# A nanobody against a glutaredoxin domain from Seminavis robusta

The target was a glutaredoxin domain-containing protein from the diatom Seminavis robusta. The site ran from a loop at K80–T83, across a strand at E92–G95, to a helical stretch from D99 to H116, where leucines, an isoleucine and a proline lay among charged residues.

Target sequence: MGQGLCKPDVSAVEVTSNERQDVEKLIKTEPVVVFVKTFCPHCLSTKQLLKSHNVEMTVIDLNKEADGHKTQAVLFAIAKQKTVPNTFIGGEHIGGNDDLQKLAKPGLLKEILNQHNIPNSF

Starting nanobody: QVQLVESGGGLVQAGGSLRLSCAASESTELINRMGWFRQAPGPEREFVATIRVNSGAKYYRNSVKGRFTISRDNAKNTVYLQMNNMKPEDTAVYYCAALARKKGSGDSFKIYWGQGTQVTVSS

Predicted complex (target, then binder):
């Protein structure tokens, strides 16, 4: 249900190769990137989990971007995820809040962060 | 959807070696990582080792570095844990784990667990 609030239709949006390259560069260069929308409960849960374990993150709020819908279309093209939150760690696509929480529970998220040399207190 | 079958557990003397195997069933889901966790008597299951399927990159718990080696046979969808110079503190139930997600989707993955295999190191 919460994902329905964060689920725009980006399948018909055309994007340029430059727009794609910009998003890919951000994902590749920033240790942790979380794409969010304002008032998305799952986005809050993702940010709270990471913040509570001292993980520095770059948060991109698609509602505050003039071309947020194009960014979201690029994310669908590269990671096949239409929804927010959309989390990348060390350039690796992690996924939504459910994906992140499932990795955290058995300690796998800690190991992924450590694999990318990202400080954390998990 | 992904089924994990473990083998190779047993009793070994301290200083000895064992090799664990974990075969993953064929699946429409793509396996991202496979690895091993263990649980000694007590509440917590601890990380031992993982291998990334696409890159082959390997990661180990510090206490097993240099003694344990994880490897993968891509053709058979099987991971191995070679455990050398074993110590009594390595005694645990060892669980194979696989992180898999649907092909073409980045937002619906699952963690699959084997049933566990007992490893006992006698002094």
């Amino acid at each position: 249900m919460g994902q329905g609030l964060c689920k725009p239709d980006v399948s018909a949006v055309e994007v340029t190769s430059n727009e794609r390259q910009d998003v890919e560069k951000l994902i590749k260069t920033e240790p942790v990137v979380v794409f969010v929308k304002t008032f998305c409960p799952h986005c809050l849960s993702t940010k709270q989990l990471l913040k509570s374990h001292n993980v520095e993150m770059t948060v991109i709020d698609l509602n505050k971007e003039a071309d947020g819908h194009k960014t979201q279309a690029v994310l669908f093209a590269i990671a096949k995820q239409k929804t927010v939150p959309n989390t990348f760690i060390g350039g690796e696509h992690i996924g939504g809040n459910d994906d992140l929480q499932k990795l955290a529970k058995p300690g796998l998220l800690k190991e992924i962060l450590n694999q990318h040399n990202i400080p954390n207190s998990f | 959807q992904v089924q994990l079958v473990e083998s190779g557990g047993g009793l070994v003397q301290a200083g000895g070696s064992l090799r664990l195997s974990c075969a993953a069933s064929e699946s429409t889901e793509l396996i991202n990582r496979m690895g091993w966790f263990r649980q000694a008597p007590g509440p917590e299951r601890e990380f031992v080792a993982t291998i990334r399927v696409n890159s082959g990159a390997k990661y180990y718990r510090n206490s097993v570095k240099g003694r344990f080696t994880i490897s993968r046979d891509n053709a058979k969808n099987t991971v191995y844990l070679q455990m050398n110079n074993m110590k009594p503190e390595d005694t645990a139930v060892y669980y194979c784990a696989a992180l898999a997600r649907k092909k073409g989707s980045g937002d619906s993955f699952k963690i699959y667990w084997g049933q566990g295999t007992q490893v006992t190191v006698s002094s």

Numbering is sequential along each chain and follows no antibody scheme. All structures and effects described here were computed, with each candidate judged at its predicted interface, and none was measured. Each candidate was compared with the parent sequence, meaning the best design up to that point.

## Candidate 1: F109L

F109, in the binder's CDR3, hydrogen-bonded through its backbone to target D99. In the presence of F109L, predicted binding appeared enhanced. Leucine kept that bond, added one to target K102 and packed against target D99 and L103, while binder R101 gained a salt bridge to D99. The smaller hydrophobic side chain probably let the loop settle closer. This became the parent sequence.

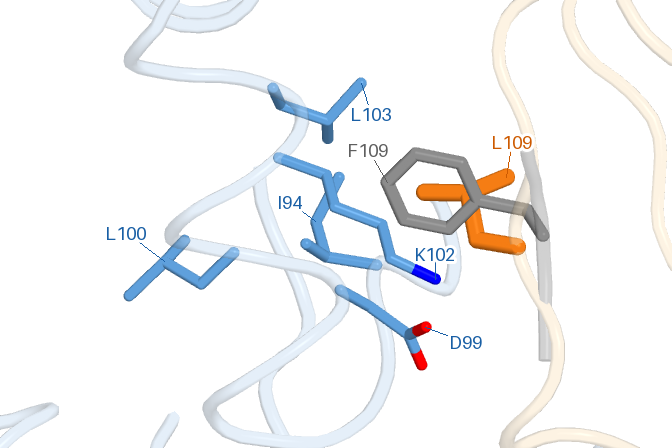
F109L near target D99, K102 and L103, with the old side chain gray, the new one orange and target residues blue. Here and below, any dashes link polar atoms that lie close in one sampled model; the text goes by what most predictions agree on, which may be fewer bonds.

## Candidate 2: T50S+Y59S+L109S

In CDR2, T50 hydrogen-bonded to target Q115 and Y59 lay against it, while L109 contacted target D99, K102 and L103. With these replacements, the complex was expected to be far less stable. No reliable pose emerged. Serine offers little packing surface, although no single replacement could be blamed.

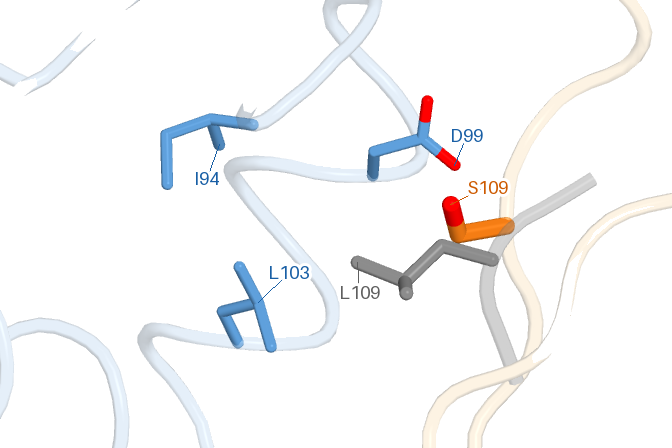
L109S with target I94, D99 and L103.

## Candidate 3: G106Y

Binder G106, in CDR3, shared a backbone hydrogen bond with target K80. I read G106Y as a predicted loss for binding. The ring rested on target F76, K80 and Q81, but binder R101 and D107 lost their hydrogen bonds to target H93 and T83, respectively. Accommodating it may have displaced the loop.

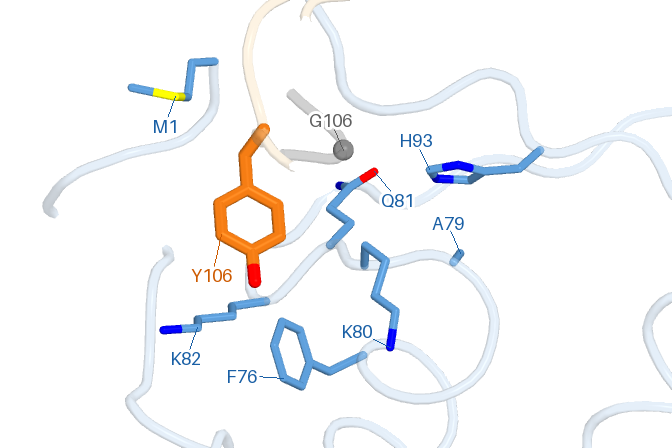
G106Y with target F76, K80 and Q81.

## Candidate 4: R33H

R33, in CDR1, made a salt bridge with target E92 and a hydrogen bond to Q115. For the R33H variant, predicted affinity fell sharply. The binder could not be placed with confidence. Histidine, shorter and mostly neutral, presumably gave up arginine's contacts without supplying an alternative.

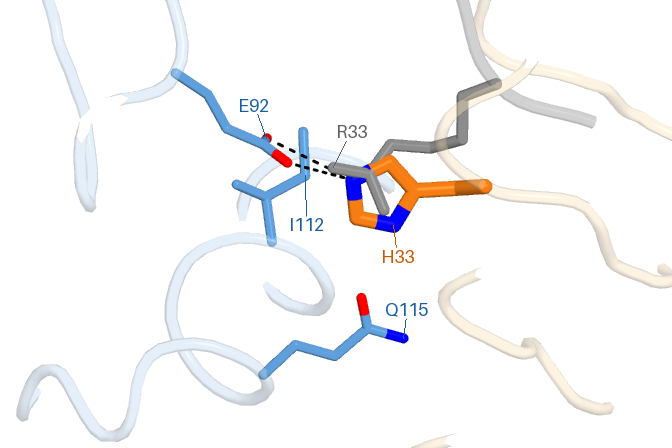
R33H with target E92, I112 and Q115.

## Candidate 5: R101N

R101, in CDR3, bonded to the backbone of target H93 and I94 and paired with D99. With R101N, modelled binding appeared diminished. Asparagine found no lasting partner and the pose shifted, probably because it lacked the reach and charge to link strand and helix.

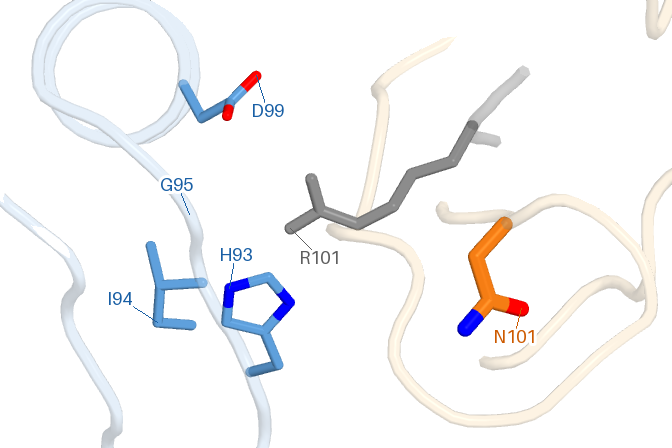
R101N with target H93, I94 and D99.

## Candidate 6: L109D

Binder L109 packed against target D99 and L103, its backbone bonding to D99 and K102. Once the binder acquired L109D, the complex was predicted to be much less stable. There was no dependable pose. A carboxylate would likely sit poorly between an aspartate and a leucine.

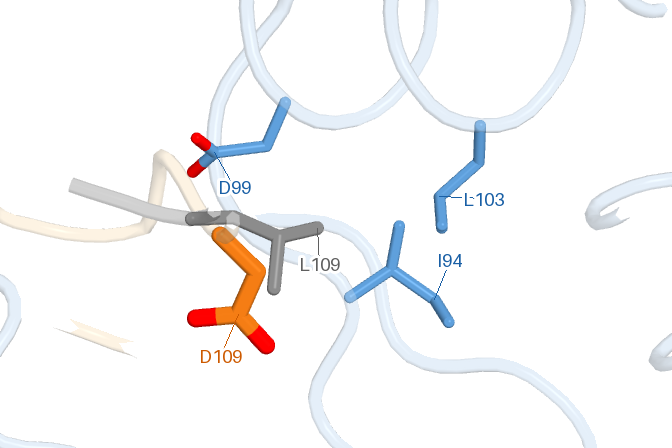
L109D laid onto the parent's pose, with target I94, D99 and L103.

## Candidate 7: R33Y

Binder R33 still engaged target E92 and Q115. To my eye, R33Y was a predicted gain for binding. Tyrosine packed against target L103, L108 and I112, and the pose shifted, bringing framework F37 and F47 onto target P106. The ring probably covered this hydrophobic patch better than arginine or the smaller histidine could. R33Y was carried forward.

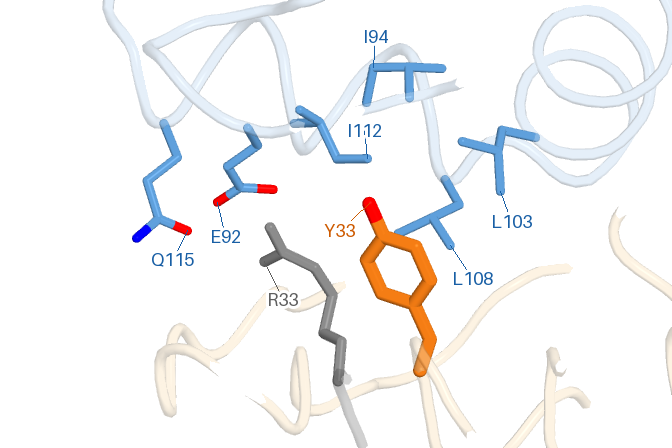
R33Y with target E92, L103, L108 and I112.

## Candidate 8: R52L

R52, in CDR2, lay against target E92, formed a salt bridge with it and bonded to the backbone of H93. For R52L, computed affinity fell relative to the parent sequence. Leucine kept only the packing, and binder Y59 lost its hydrogen bond to E92. New contacts elsewhere apparently could not compensate for the missing polar ones.

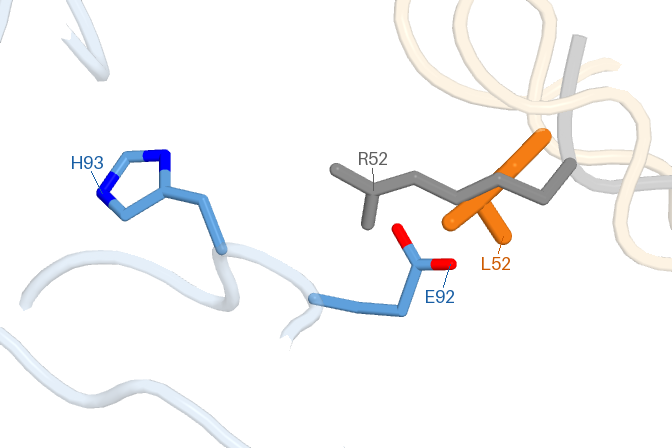
R52L with target E92 and H93.

## Candidate 9: D107Y

Binder D107, in CDR3, only grazed target Q81, T83 and D99. In the presence of D107Y, predicted binding appeared greatly diminished. No convincing pose was found. Such faint contacts did not explain the result, though the ring may have crowded the loop.

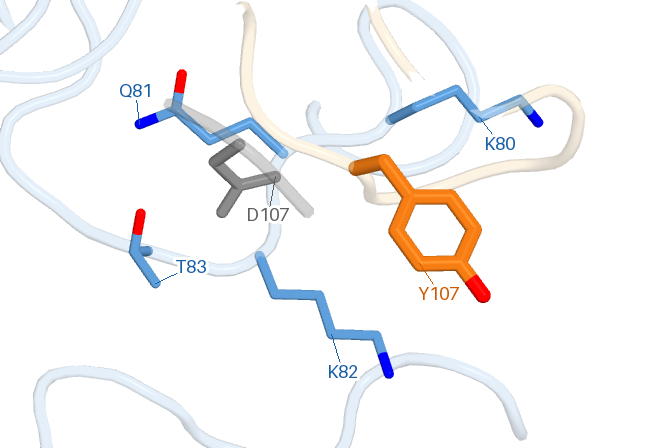
D107Y laid onto the parent's pose, with target K80 to T83.

## Candidate 10: A57R+S105V+G106D

A57, in CDR2, brushed target E92, while S105 and G106, in CDR3, had no persistent contacts in this parent. With all three replacements, the complex was expected to be more stable. R57 formed a salt bridge with target E92, which binder R52 gave up, and lay along target Q115 and H116. D106 packed against target Q81 and K82 and bonded to the backbone of K82 and T83, while V105 scarcely reached K80. Framework K65 also paired with target E111.

Arginine suits an acidic neighbor, and aspartate readily accepts bonds from backbone amides, but the credit could not be divided. All three entered the parent sequence.

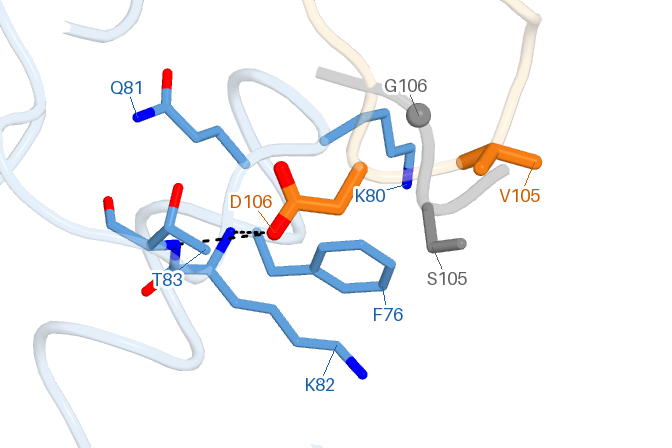
G106D and S105V with target F76 and K80 to T83.

## Candidate 11: T50F+R52S+L99P

Binder T50 and L99 lightly touched target L108 and L103, respectively, and R52 contacted target E92 and the H93 backbone. I took this combination as a large predicted loss for binding. F50 and P99 packed on those leucines and S52 hydrogen-bonded to E92, but binder Y33 left target L103 and F47 left target P106. The new contacts seemed to come at the expense of established ones.

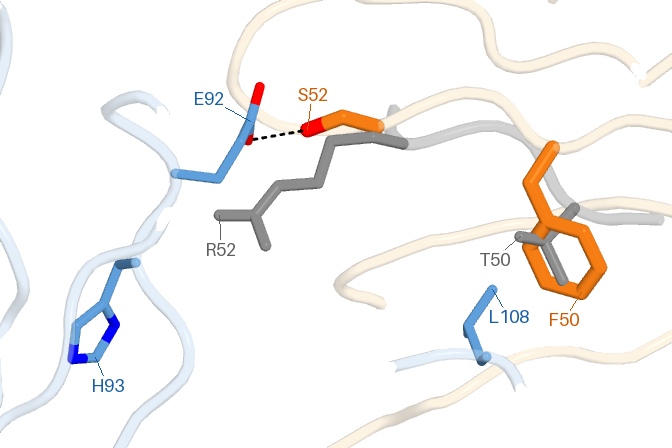
R52S and T50F with target E92, H93 and L108.

## Candidate 12: R101Q

Binder R101 now held the target's I94 backbone and D99 side chain. For the R101Q variant, predicted affinity dropped steeply. Glutamine merely skimmed target A79 and K80, and binder D106 lost part of its grip on the target loop. As with asparagine, a neutral amide apparently could not stand in for arginine.

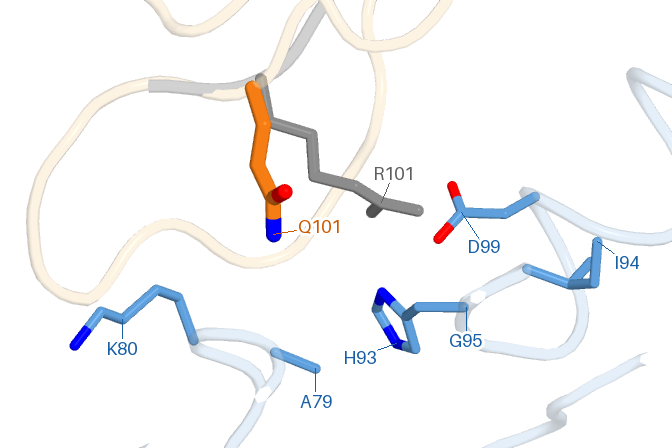
R101Q with target A79, K80, I94 and D99.

## Candidate 13: R52L

In this parent, binder R52 packed on target E92 and bonded to the H93 backbone, without a salt bridge. With R52L, modelled binding appeared much diminished. Leucine again kept only the packing, and binder Y33 lost target L103. This suggested that the backbone bond mattered in its own right.

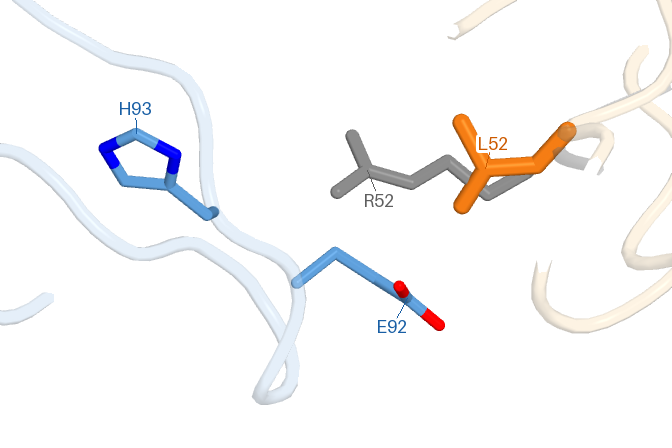
R52L with target E92 and H93.

## Candidate 14: Y59M

Binder Y59 hydrogen-bonded to target E92 and lay across L108, E111, I112 and Q115. Given Y59M, the complex was predicted to be far less stable. Methionine retained only Q115, and the pose shifted, with binder F37 leaving target P106. Both the broad ring and its hydroxyl had probably helped orient the binder.

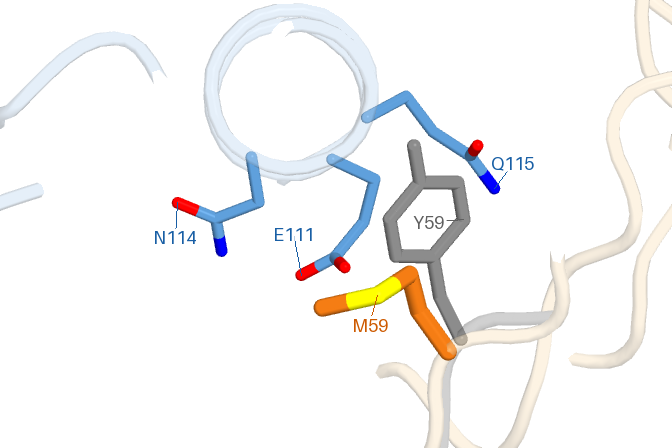
Y59M with target E111, N114 and Q115, the old binder laid onto the new pose.

## Candidate 15: N32K+R52L+S108E

N32, in CDR1, had no regular partner, R52 contacted target E92 and H93, and S108, in CDR3, grazed target D99 and K102. I saw this set as a large predicted loss for binding. K32 bonded to target H93 and the I94 backbone, L52 packed on E92, and E108 just reached D98, but binder F47 lost target P106. R52L alone had been costly enough to account for this, leaving the other replacements' effects unclear.

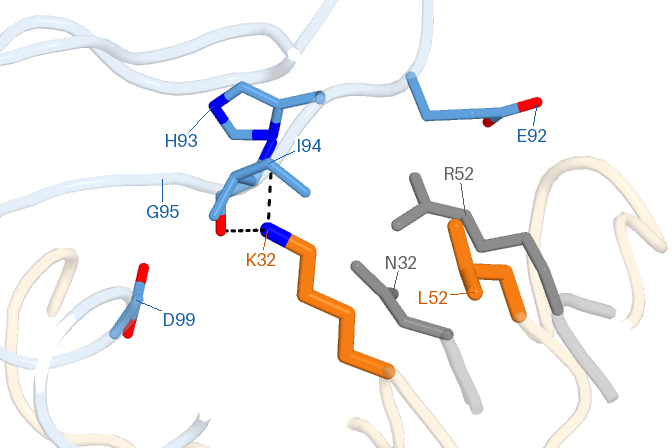
N32K and R52L with target E92, H93 and I94.

## Candidate 16: V105Y

Binder V105 made only glancing contact with target K80. For V105Y, predicted affinity stayed about level. Tyrosine formed no lasting contact, suggesting that this position contributed little. The parent sequence kept valine.

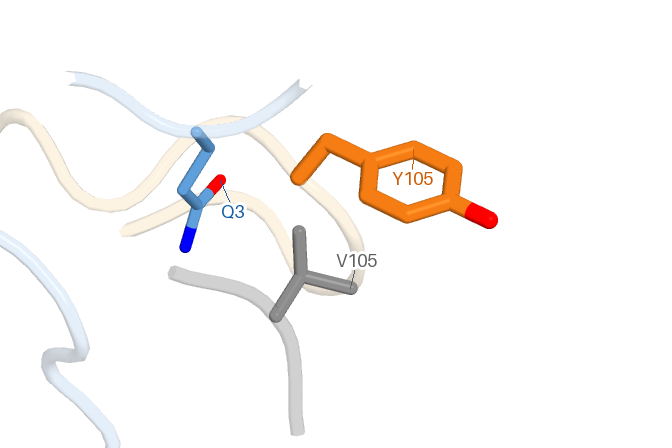
V105Y with target Q3, the old binder laid onto the new pose.

## Candidate 17: Y59D+R101H+D107Y

Binder Y59 spanned target E92 and the L108–Q115 surface, R101 held target I94 and D99, and D107 had no stable contact. In the presence of these replacements, predicted binding appeared severely diminished. No trustworthy pose remained. Each position had already proved sensitive alone, so several causes were plausible.

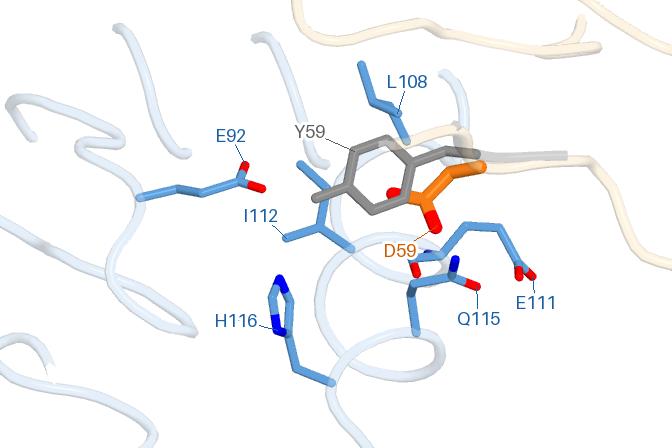
Y59D laid onto the parent's pose, with target E92, L108, E111, I112 and Q115.

## Candidate 18: Y33R

Binder Y33 packed against target L103 and I112. With Y33R, the complex was expected to be much less stable. Arginine recovered its original bonds to target E92 and Q115, but the pose shifted and binder F37 and F47 left target P106. Tyrosine had likely been supporting the whole arrangement.

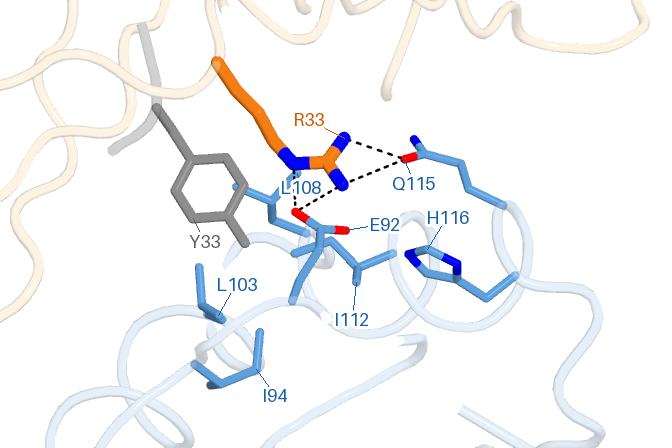
Y33R with target E92, L103, I112 and Q115.

## The final design

The best design was candidate 10, carrying R33Y+A57R+S105V+G106D+F109L. Its interface was modelled with confidence, and its predicted binding was far better than that of the starting nanobody.

Final sequence: QVQLVESGGGLVQAGGSLRLSCAASESTELINYMGWFRQAPGPEREFVATIRVNSGRKYYRNSVKGRFTISRDNAKNTVYLQMNNMKPEDTAVYYCAALARKKGVDDSLKIYWGQGTQVTVSS

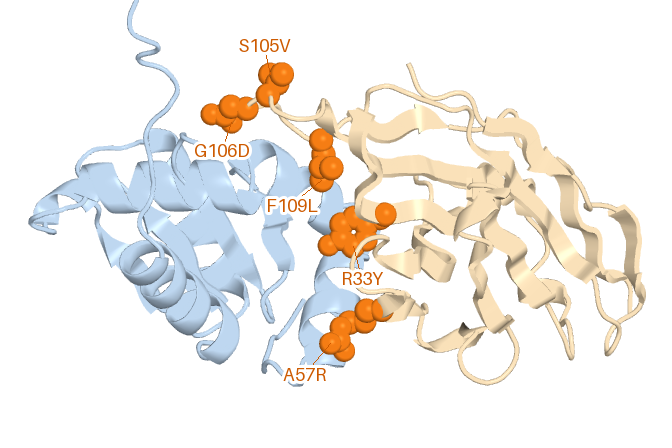
The final complex, with the target pale blue, the binder pale orange and the side chains that differ from the start as orange spheres.

## What this target wants

The predictions favored hydrophobic coverage of the target's helical surface: binder Y33 on target L103 and I112, Y59 across target L108 to Q115, and framework F37 and F47 at target P106. Beside target D99, they preferred leucine at binder position 109.

Along the target's strand, they favored long, positive hydrogen-bond donors: R52 at the H93 backbone, and R101 linking the I94 backbone to D99. Binder R57 near target E92 and D106 at the target's K82–T83 backbone also fitted, although these were only tested together, along with the apparently tolerant position 105.

The predictions argued against shortening or neutralizing binder R52 or R101, replacing the tyrosines at 33 or 59, placing an acid at 109, or putting tyrosine at 106 or 107. They also gave little reward to new contacts when the framework's hold on target P106 was lost.